# Fitting a minibinder to a LuxR family regulator

How can a small protein grip a surface that is largely hydrocarbon, yet dotted with polar groups? Nonpolar side chains need partners of matching shape, while polar groups that lose their water need new hydrogen bonds. This is the problem posed by a mostly helical site on the target, a two-component transcriptional regulator of the LuxR family from Actinomycetota.

Target sequence: MTVRVVIADDHPVFLDGLRLLLDTAPGIEVVGTAADGAQLLEVAGRTAVDVVVADLDMPGLDGAAAARALLANRSDVAVLVLTMHDDDTSVRRALAAGARGYVLKGAAPGSIVRAVHAVAEGDTVLNGDVGARVLRAAADARGGAGTTAPPPGLASLTVREAEVLELVAQGLGNHAIAGRLHLSVKTVQNRVSDLLAKTGAASRAELVARARDAGMGGRA

Starting minibinder, 68 residues: MSIEQEHDKKLMKKYLKAVKKYKDEGKLELAIRMIDFINEQMKGKMDKDYEKELKKLYKEYKKLLKKQ

Predicted complex (target, then binder):
Amino acid sequence: MTVRVVIADDHPVFLDGLRLLLDTAPGIEVVGTAADGAQLLEVAGRTAVDVVVADLDMPGLDGAAAARALLANRSDVAVLVLTMHDDDTSVRRALAAGARGYVLKGAAPGSIVRAVHAVAEGDTVLNGDVGARVLRAAADARGGAGTTAPPPGLASLTVREAEVLELVAQGLGNHAIAGRLHLSVKTVQNRVSDLLAKTGAASRAELVARARDAGMGGRA
Amino acid sequence: MSIEQEHDKKLMKKYLKAVKKYKDEGKLELAIRMIDFINEQMKGKMDKDYEKELKKLYKEYKKLLKKQ
């Protein structure tokens, strides 16, 4: 099934580049583009669209307000936010607007494509440093015993598996990950093995590549 | 060659075409910005032949922009 996408961003080079990326990707068709929130509402309102990929921080018209207005009338549409911002305020604004995904613009092309597919299927996607921060904040609030939604953009990962995967994507070894997360090395080893099995990755190197493609480990 | 590598090659061809289209339309600044975008998006995934072509175009377009 082809996912129909509308892209919204006020930067013409990014818009062109993202359009080419998504039109080249299997199972995705870009059916419209918008340079601001008003254009987004018009294009999405007159076009059969499954996913809106938008920068909610567009100048002039508040893209978050446009996303809220769209979702108020179109529960069948998923909003995936692509933005340069990774601060808590920007994340909360996107979630409050009803975004189903939040990915940094610096994410690898493959991770953007996978995020589009994941949100079209009803998953929540939080990639890169944003996902790790959300997961750590939840774990800290509960005293380290986390219960969370499945990790973004990858098959059925637990919150704890996503924490490990984020650090794997940053290039940390198992001992460093164990130290960072206050886990035993054996626990980290087991979670990496589970990640390989769940993702179908043949190696740790392939797991890193897929995680980075999904927007993890995107530290600049 | 993996399916991902085939898509990367197809994407790179389209990206280079877009760069040259901006240049042909006289939009040298956008062509240069597109090269910068491609280098960032395809970091570590680009064949050396494409890297060399982008560096060549970048230098050429920078020189042309200075003439304007």
């Amino acid at each position: 099934m082809t996912v129909r996408v509308v892209i919204a961003d006020d930067h013409p080079v990014f818009l062109d580049g993202l359009r080419l990326l998504l039109d080249t990707a299997p199972g995705i068709e870009v059916v419209g583009t918008a340079a601001d929130g008003a254009q987004l509402l018009e294009v999405a309102g007159r076009t059969a669209v499954d996913v809106v990929v938008a920068d909610l921080d567009m100048p002039g018209l508040d893209g978050a307000a446009a996303a809220r207005a769209l979702l108020a009338n179109r529960s069948d549409v998923a909003v995936l936010v692509l933005t340069m911002h990774d601060d808590d305020t920007s994340v909360r604004r996107a979630l409050a607007a009803g975004a189903r995904g939040y990915v940094l613009k610096g994410a690898a092309p493959g991770s953007i494509v996978r995020a589009v597919h994941a949100v079209a299927e009803g998953d929540t996607v939080l990639n890169g440093d944003v996902g790790a921060r959300v997961l750590r904040a939840a774990a800290d609030a509960r005293g380290g015993a986390g219960t969370t939604a499945p990790p973004p953009g990858l098959a059925s990962l637990t919150v704890r598996e996503a924490e490990v995967l984020e650090l794997v994507a940053q290039g940390l070894g198992n001992h460093a990950i164990a130290g960072r997360l206050h886990l035993s090395v054996k626990t980290v080893q087991n979670r990496v093995s589970d990640l390989l099995a769940k993702t179908g990755a043949a190696s740790r190197a392939e797991l890193v590549a897929r995680a980075r493609d999904a927007g993890m480990g995107g530290r600049a | 060659m993996s399916i991902e590598q085939e898509h990367d090659k197809k994407l790179m061809k389209k990206y280079l075409k877009a760069v040259k289209k901006y240049k042909d339309e006289g939009k040298l600044e956008l062509a240069i910005r597109m090269i910068d975008f491609i280098n960032e998006q395809m970091k570590g995934k680009m064949d050396k032949d494409y890297e060399k072509e982008l560096k060549k175009l970048y230098k050429e377009y920078k020189k042309l922009l200075k003439k304007q």

The site includes the target's nonpolar V13, F14, L20 and L21, along with G17 and the polar D16 and T24. The binder faces it with helices 1 and 2. Below, target residues are always marked as such, and all others belong to the binder.

Every structure and outcome here is computed rather than measured. Each trial mutates the running best, initially the starting design, and is judged against it.

## Helix 2 and the middle of helix 1

Trial 1. What happens when helix 2 takes both L30M and M34H?

Prediction: The pair is predicted to diminish binding sharply. L30 and M34 both rest against target V13, whereas the variant cannot be placed reliably on the target. A polar histidine ring may suit valine less well than flexible methionine does, but this trial cannot separate the mutations.

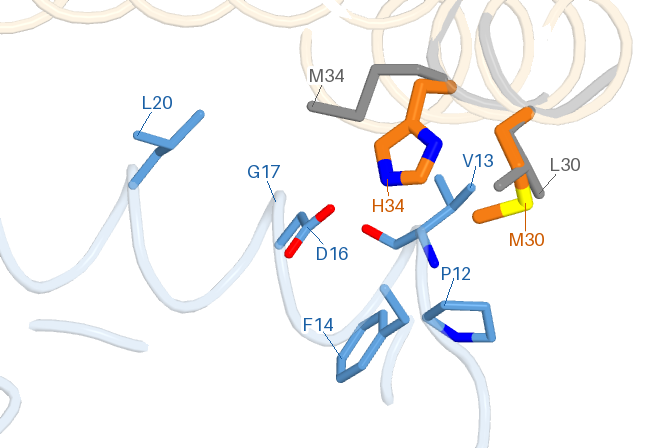
M34H and L30M overlaid on the earlier pose near target P12, V13 and D16, with old side chains gray, new ones orange and target residues blue. These views use one predicted model apiece and draw its polar contacts as dashes; the description keeps to bonds found in a majority of the models.

Trial 2. What follows from L11M in helix 1 together with K45M in a loop?

Prediction: Together they are predicted to diminish binding greatly. L11 nestles among target L20, L21 and T24, while K45 has no lasting contact. The variant has no dependable docked arrangement. Losing leucine's branched shape is a plausible cause, although K45M may contribute.

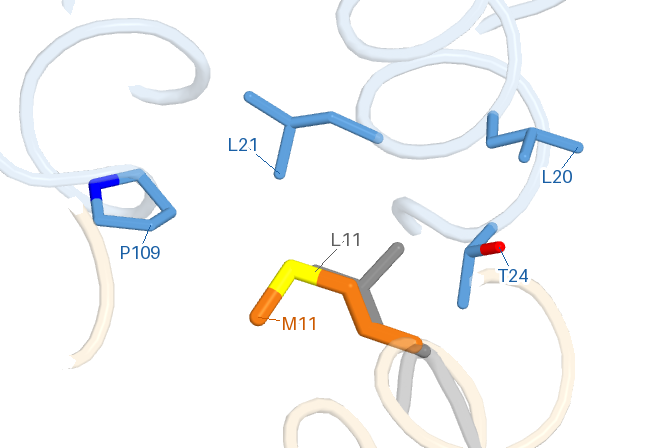
L11M overlaid on the earlier pose beside target L20, L21 and T24.

Trial 3. How does M34A fare alone?

Prediction: This mutation is predicted to diminish binding by a wide margin. Methionine reaches from helix 2 to target V13, and with alanine the binder's placement becomes uncertain. Alanine is nonpolar and favors helices, so the likely problem is lost side-chain volume.

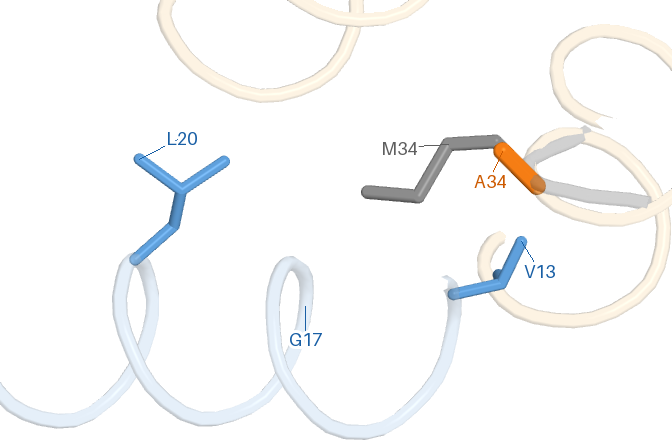
M34A overlaid on the earlier pose near target V13, G17 and L20.

Trial 4. What do L11Q and K14R do in helix 1?

Prediction: They are predicted to diminish binding steeply. Where leucine meets target L20, L21 and T24, glutamine only grazes that threonine. The binder adopts a different pose, and position 14 trades faint contact with target L20 and T24 for a hydrogen bond to the backbone of target I28. A polar amide probably suits the leucine patch poorly, though neither mutation is isolated.

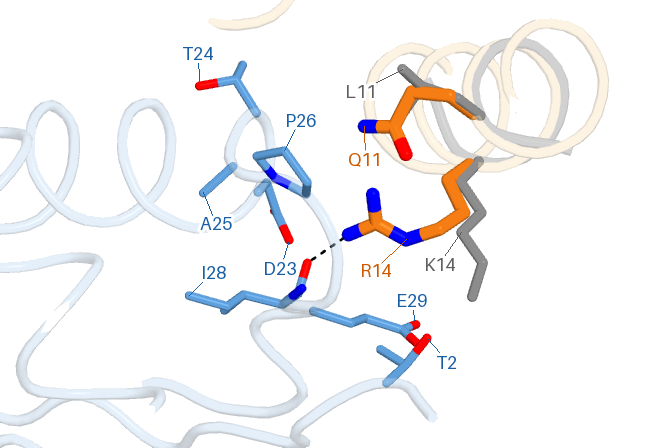
L11Q and K14R near target T24 and I28, with the old binder overlaid on the new pose.

Trial 5. What is the effect of Y15T, a turn along helix 1 from L11?

Prediction: Y15T is predicted to diminish binding strongly. Tyrosine lies over target G17 and L20 and hydrogen-bonds to the glycine's backbone, while the threonine variant finds no convincing placement. Glycine leaves room for a ring to approach the target helix, and threonine is probably too short to fill that space or reach the backbone.

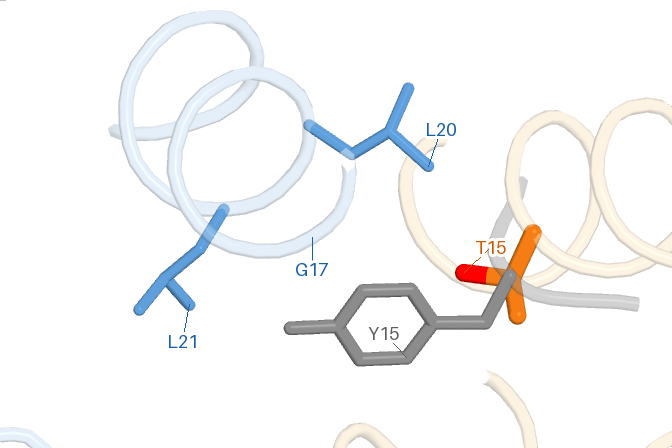
Y15T beside target G17, L20 and L21.

Trial 6. How does helix 1 respond to K10N with L11P?

Prediction: The combination is predicted to diminish binding severely. Beforehand, K10 just brushes target T24 and L11 sits against target L20, L21 and T24. Afterward, no contacts can be assigned with confidence. Proline lacks the backbone NH used in helical hydrogen bonding and may distort the helix, though asparagine could also play a part.

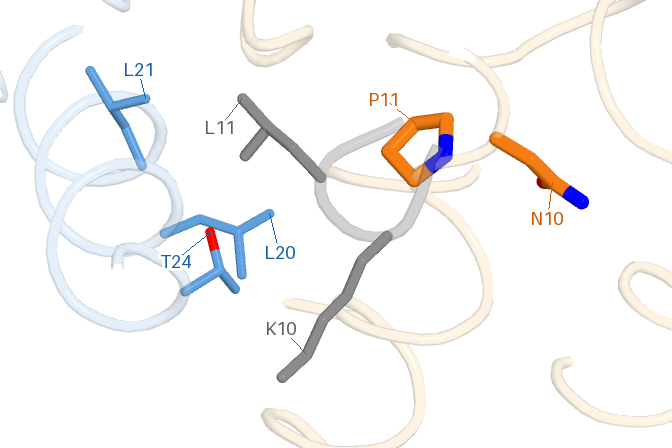
L11P and K10N near target L20, L21 and T24.

Trial 7. What does L11S do by itself?

Prediction: Serine is predicted to diminish binding greatly. The binder no longer docks in a well-defined way, and this time the change traces to position 11 alone. A small hydroxyl-bearing side chain presumably cannot replace leucine's hydrocarbon against target L20, L21 and T24. The starting design remains the running best.

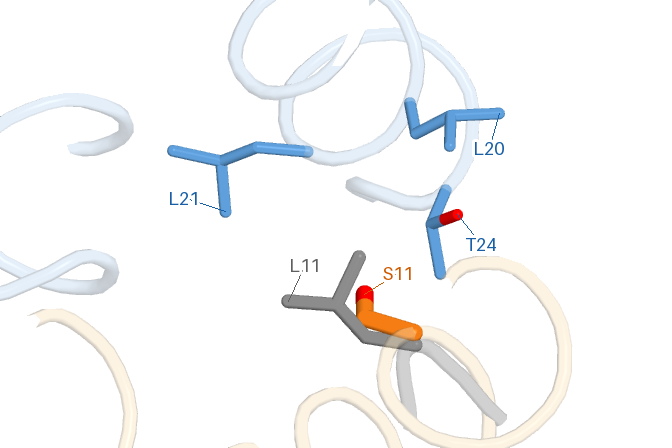
L11S overlaid on the earlier pose beside target L20, L21 and T24.

## The flanks facing target T24 and V13

Trial 8. What comes of pairing K14R in helix 1 with R33E in helix 2?

Prediction: The pair is predicted to boost binding. K14 only skims target L20 and T24, but arginine lies against the leucine and hydrogen-bonds to the threonine. E33 makes fuller contact with target V13 than R33 does, presumably through its methylene groups. Either mutation or both could account for the gain, and both enter the running best.

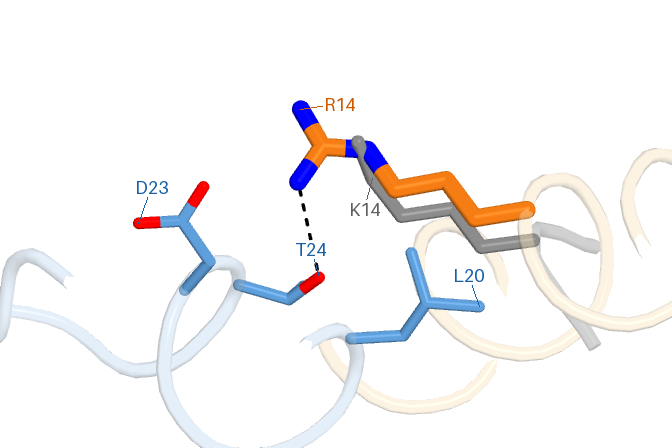
K14R beside target L20, D23 and T24.

Trial 9. With those in place, what does M34G do?

Prediction: Glycine is predicted to diminish binding sharply. M34 now touches target V13 and D16, and without its side chain the binder has no reliable position. As with alanine, lost packing is a likely reason, and glycine may also loosen helix 2.

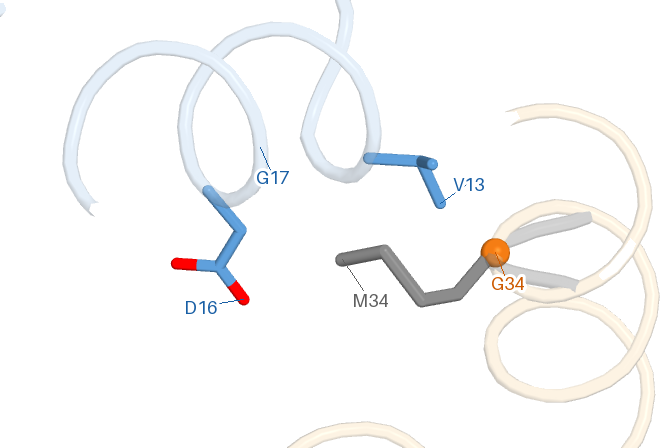
M34G overlaid on the earlier pose near target V13, D16 and G17.

## The region around target L21, A25 and P109

Trial 10. How does H7F, early in helix 1, affect the design?

Prediction: H7F is predicted to boost binding. Histidine's hydrogen bond to the backbone of target T24 gives way to phenylalanine lying against target T24 and A25. Elsewhere, L11 and K45 gain contact with target P109, and Q41 with target L21. Broader nonpolar contact appears to outweigh the lost hydrogen bond, and F7 is carried forward.

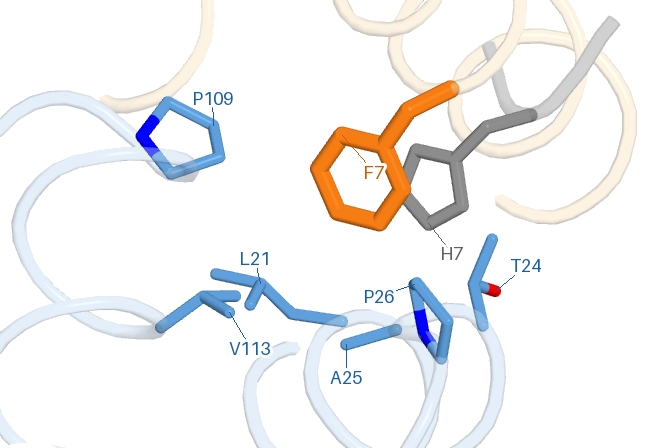
H7F near target L21, T24, A25 and P109.

Trial 11. What happens with D8Y in helix 1 and Q41F in helix 2?

Prediction: These mutations are predicted to boost binding. D8 has no stable partner, whereas tyrosine leans on target P109. F41 gives up glutamine's hydrogen bond to the backbone of target K105, keeps contact with target L21 and P109, and adds target I112. F7 now reaches target L21, while L11 and K45 let go of target P109. Aromatic rings plausibly suit this proline and its aliphatic neighbors, though the credit cannot be divided. Both mutations join the running best.

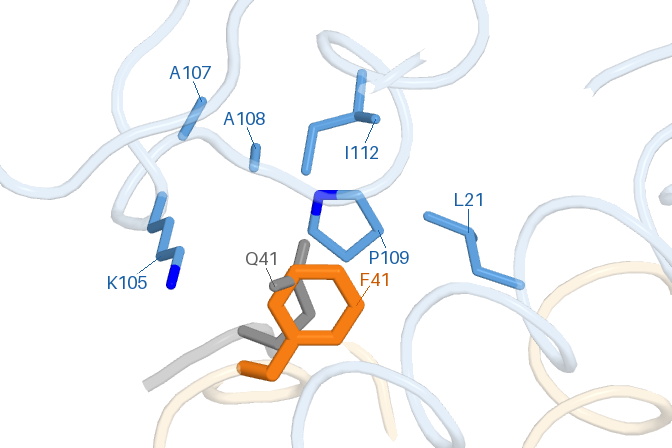
Q41F among target L21, K105, P109 and I112.

## The target helix from G17 to T24

Trial 12. What results from combining L11Y and F41L?

Prediction: This pairing is predicted to diminish binding greatly. Y11 keeps target L20 and L21 and hydrogen-bonds to the backbone of target G17, but loses target T24. L41 retains target P109 while losing target L21 and I112. Although Y22 gains packing against target D16, Y15 loses its own bond to target G17 and its contact with target L20, and F37 leaves target G17. The larger tyrosine may displace its neighbors while the smaller leucine leaves a gap.

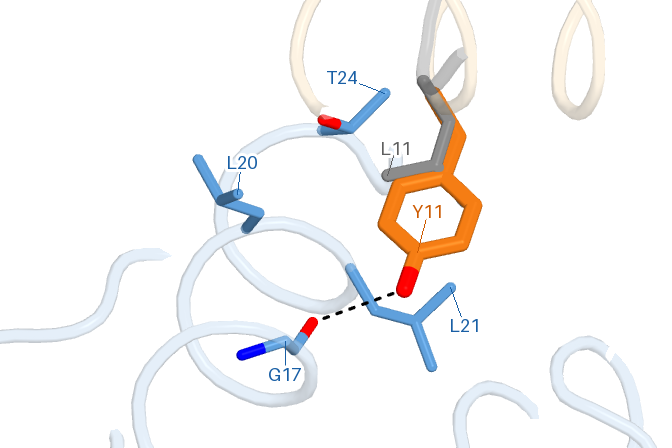
L11Y beside target G17, L20, L21 and T24.

Trial 13. How do K10L and R14V fare together in helix 1?

Prediction: They are predicted to diminish binding steeply. In the running best, K10 rests on target T24 and R14 hydrogen-bonds to it, but the variant cannot be docked with confidence. Valine's short side chain cannot make that bond, which may explain part of the loss. The share due to K10L is unknown.

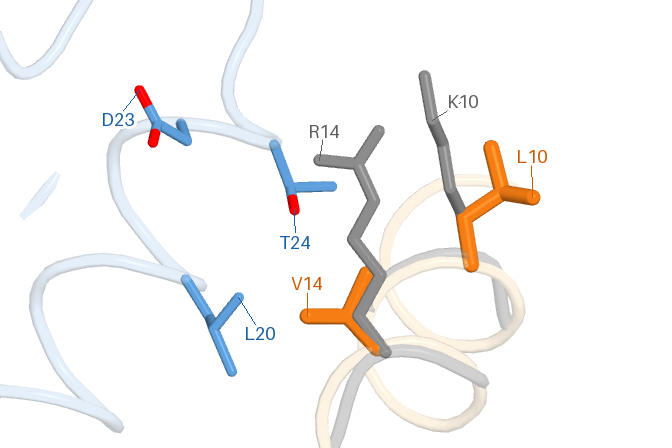
R14V and K10L overlaid on the earlier pose near target L20, D23 and T24.

## Across the site from target H11 to A25

Trial 14. What does L30Y do in helix 2?

Prediction: Binding is predicted to stay about the same. Tyrosine turns leucine's glancing contact with target P12 and V13 into closer packing, but F37 loses contact with target V13. The changes may offset each other, and the running best keeps L30.

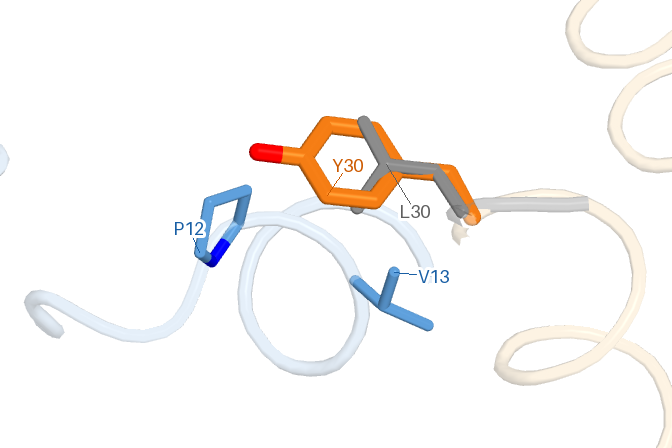
L30Y beside target P12 and V13.

Trial 15. What follows from L11F in helix 1 with E33I in helix 2?

Prediction: The two are predicted to diminish binding strongly. In the running best, E33 touches target H11 and V13 and hydrogen-bonds to the histidine. The variant sits differently, with I33 against target M84, K105 and G106, and position 11 shifted from target L20, L21 and T24 to target D16, G17 and L20. Extra bulk at 11, the lost hydrogen bond at 33, or both may unsettle the original arrangement. Neither mutation is kept.

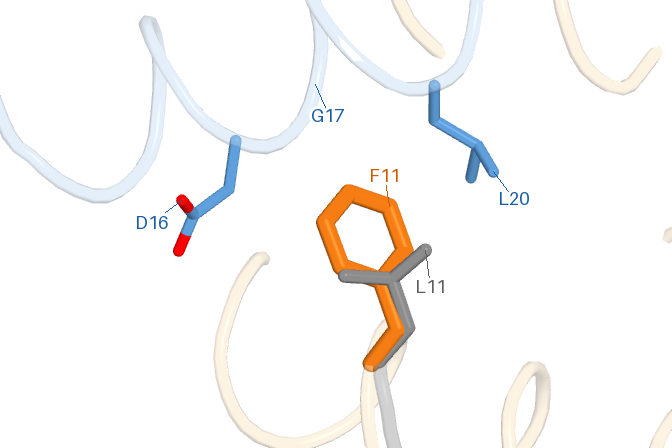
L11F near target D16, G17 and L20, with the old binder overlaid on the new pose.

Trial 16. What is the effect of F7Y in helix 1?

Prediction: F7Y is predicted to leave binding essentially unchanged. The ring still meets target L21, T24 and A25, and its hydroxyl adds a hydrogen bond to the backbone of target L21. That bond may only repay the cost of taking the hydroxyl out of water. F7 stays.

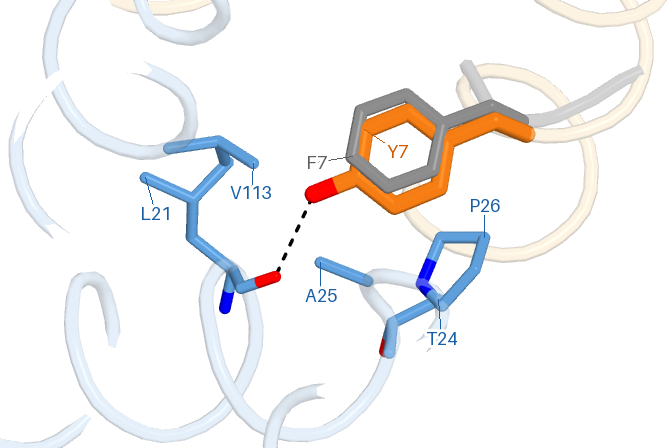
F7Y near target L21, T24 and A25.

## The whole interface

The overall best design carries H7F, D8Y, K14R, R33E and Q41F. Together they are predicted to boost binding greatly over the start, and the interface is modelled with confidence.

Final sequence: MSIEQEFYKKLMKRYLKAVKKYKDEGKLELAIEMIDFINEFMKGKMDKDYEKELKKLYKEYKKLLKKQ

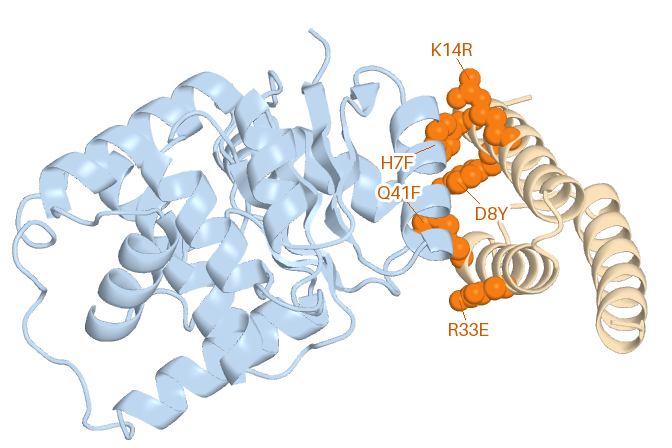
The whole final complex, with the target pale blue, the binder pale orange and side chains that differ from the start as orange spheres.

The predictions favor a closely fitted, mostly nonpolar center. Leucine at 11 meets target L20, L21 and T24, tyrosine at 15 covers target G17 and bonds to its backbone, and methionine at 34 reaches target V13. F37 against target V13, F14 and G17, and Y22 bonded to target D16, complete this region, although no trial varies them.

Toward target A25, P109 and I112, the predictions favor aromatic rings: phenylalanine or tyrosine at 7, and Y8 with F41 as a pair. On the flanks they favor long polar side chains, with K10 and R14 at target T24 and E33 at target H11, though these too are tested only in pairs. Position 30 accepts leucine or tyrosine.

The clearest thing to avoid is a small side chain at 11, 15 or 34. Every variant that replaces L11 is predicted to bind far more weakly, even with a larger nonpolar residue, although only serine is tested alone. The predictions also argue against making the polar flanks hydrophobic indiscriminately, or adding a contact at the expense of those its neighbors already make.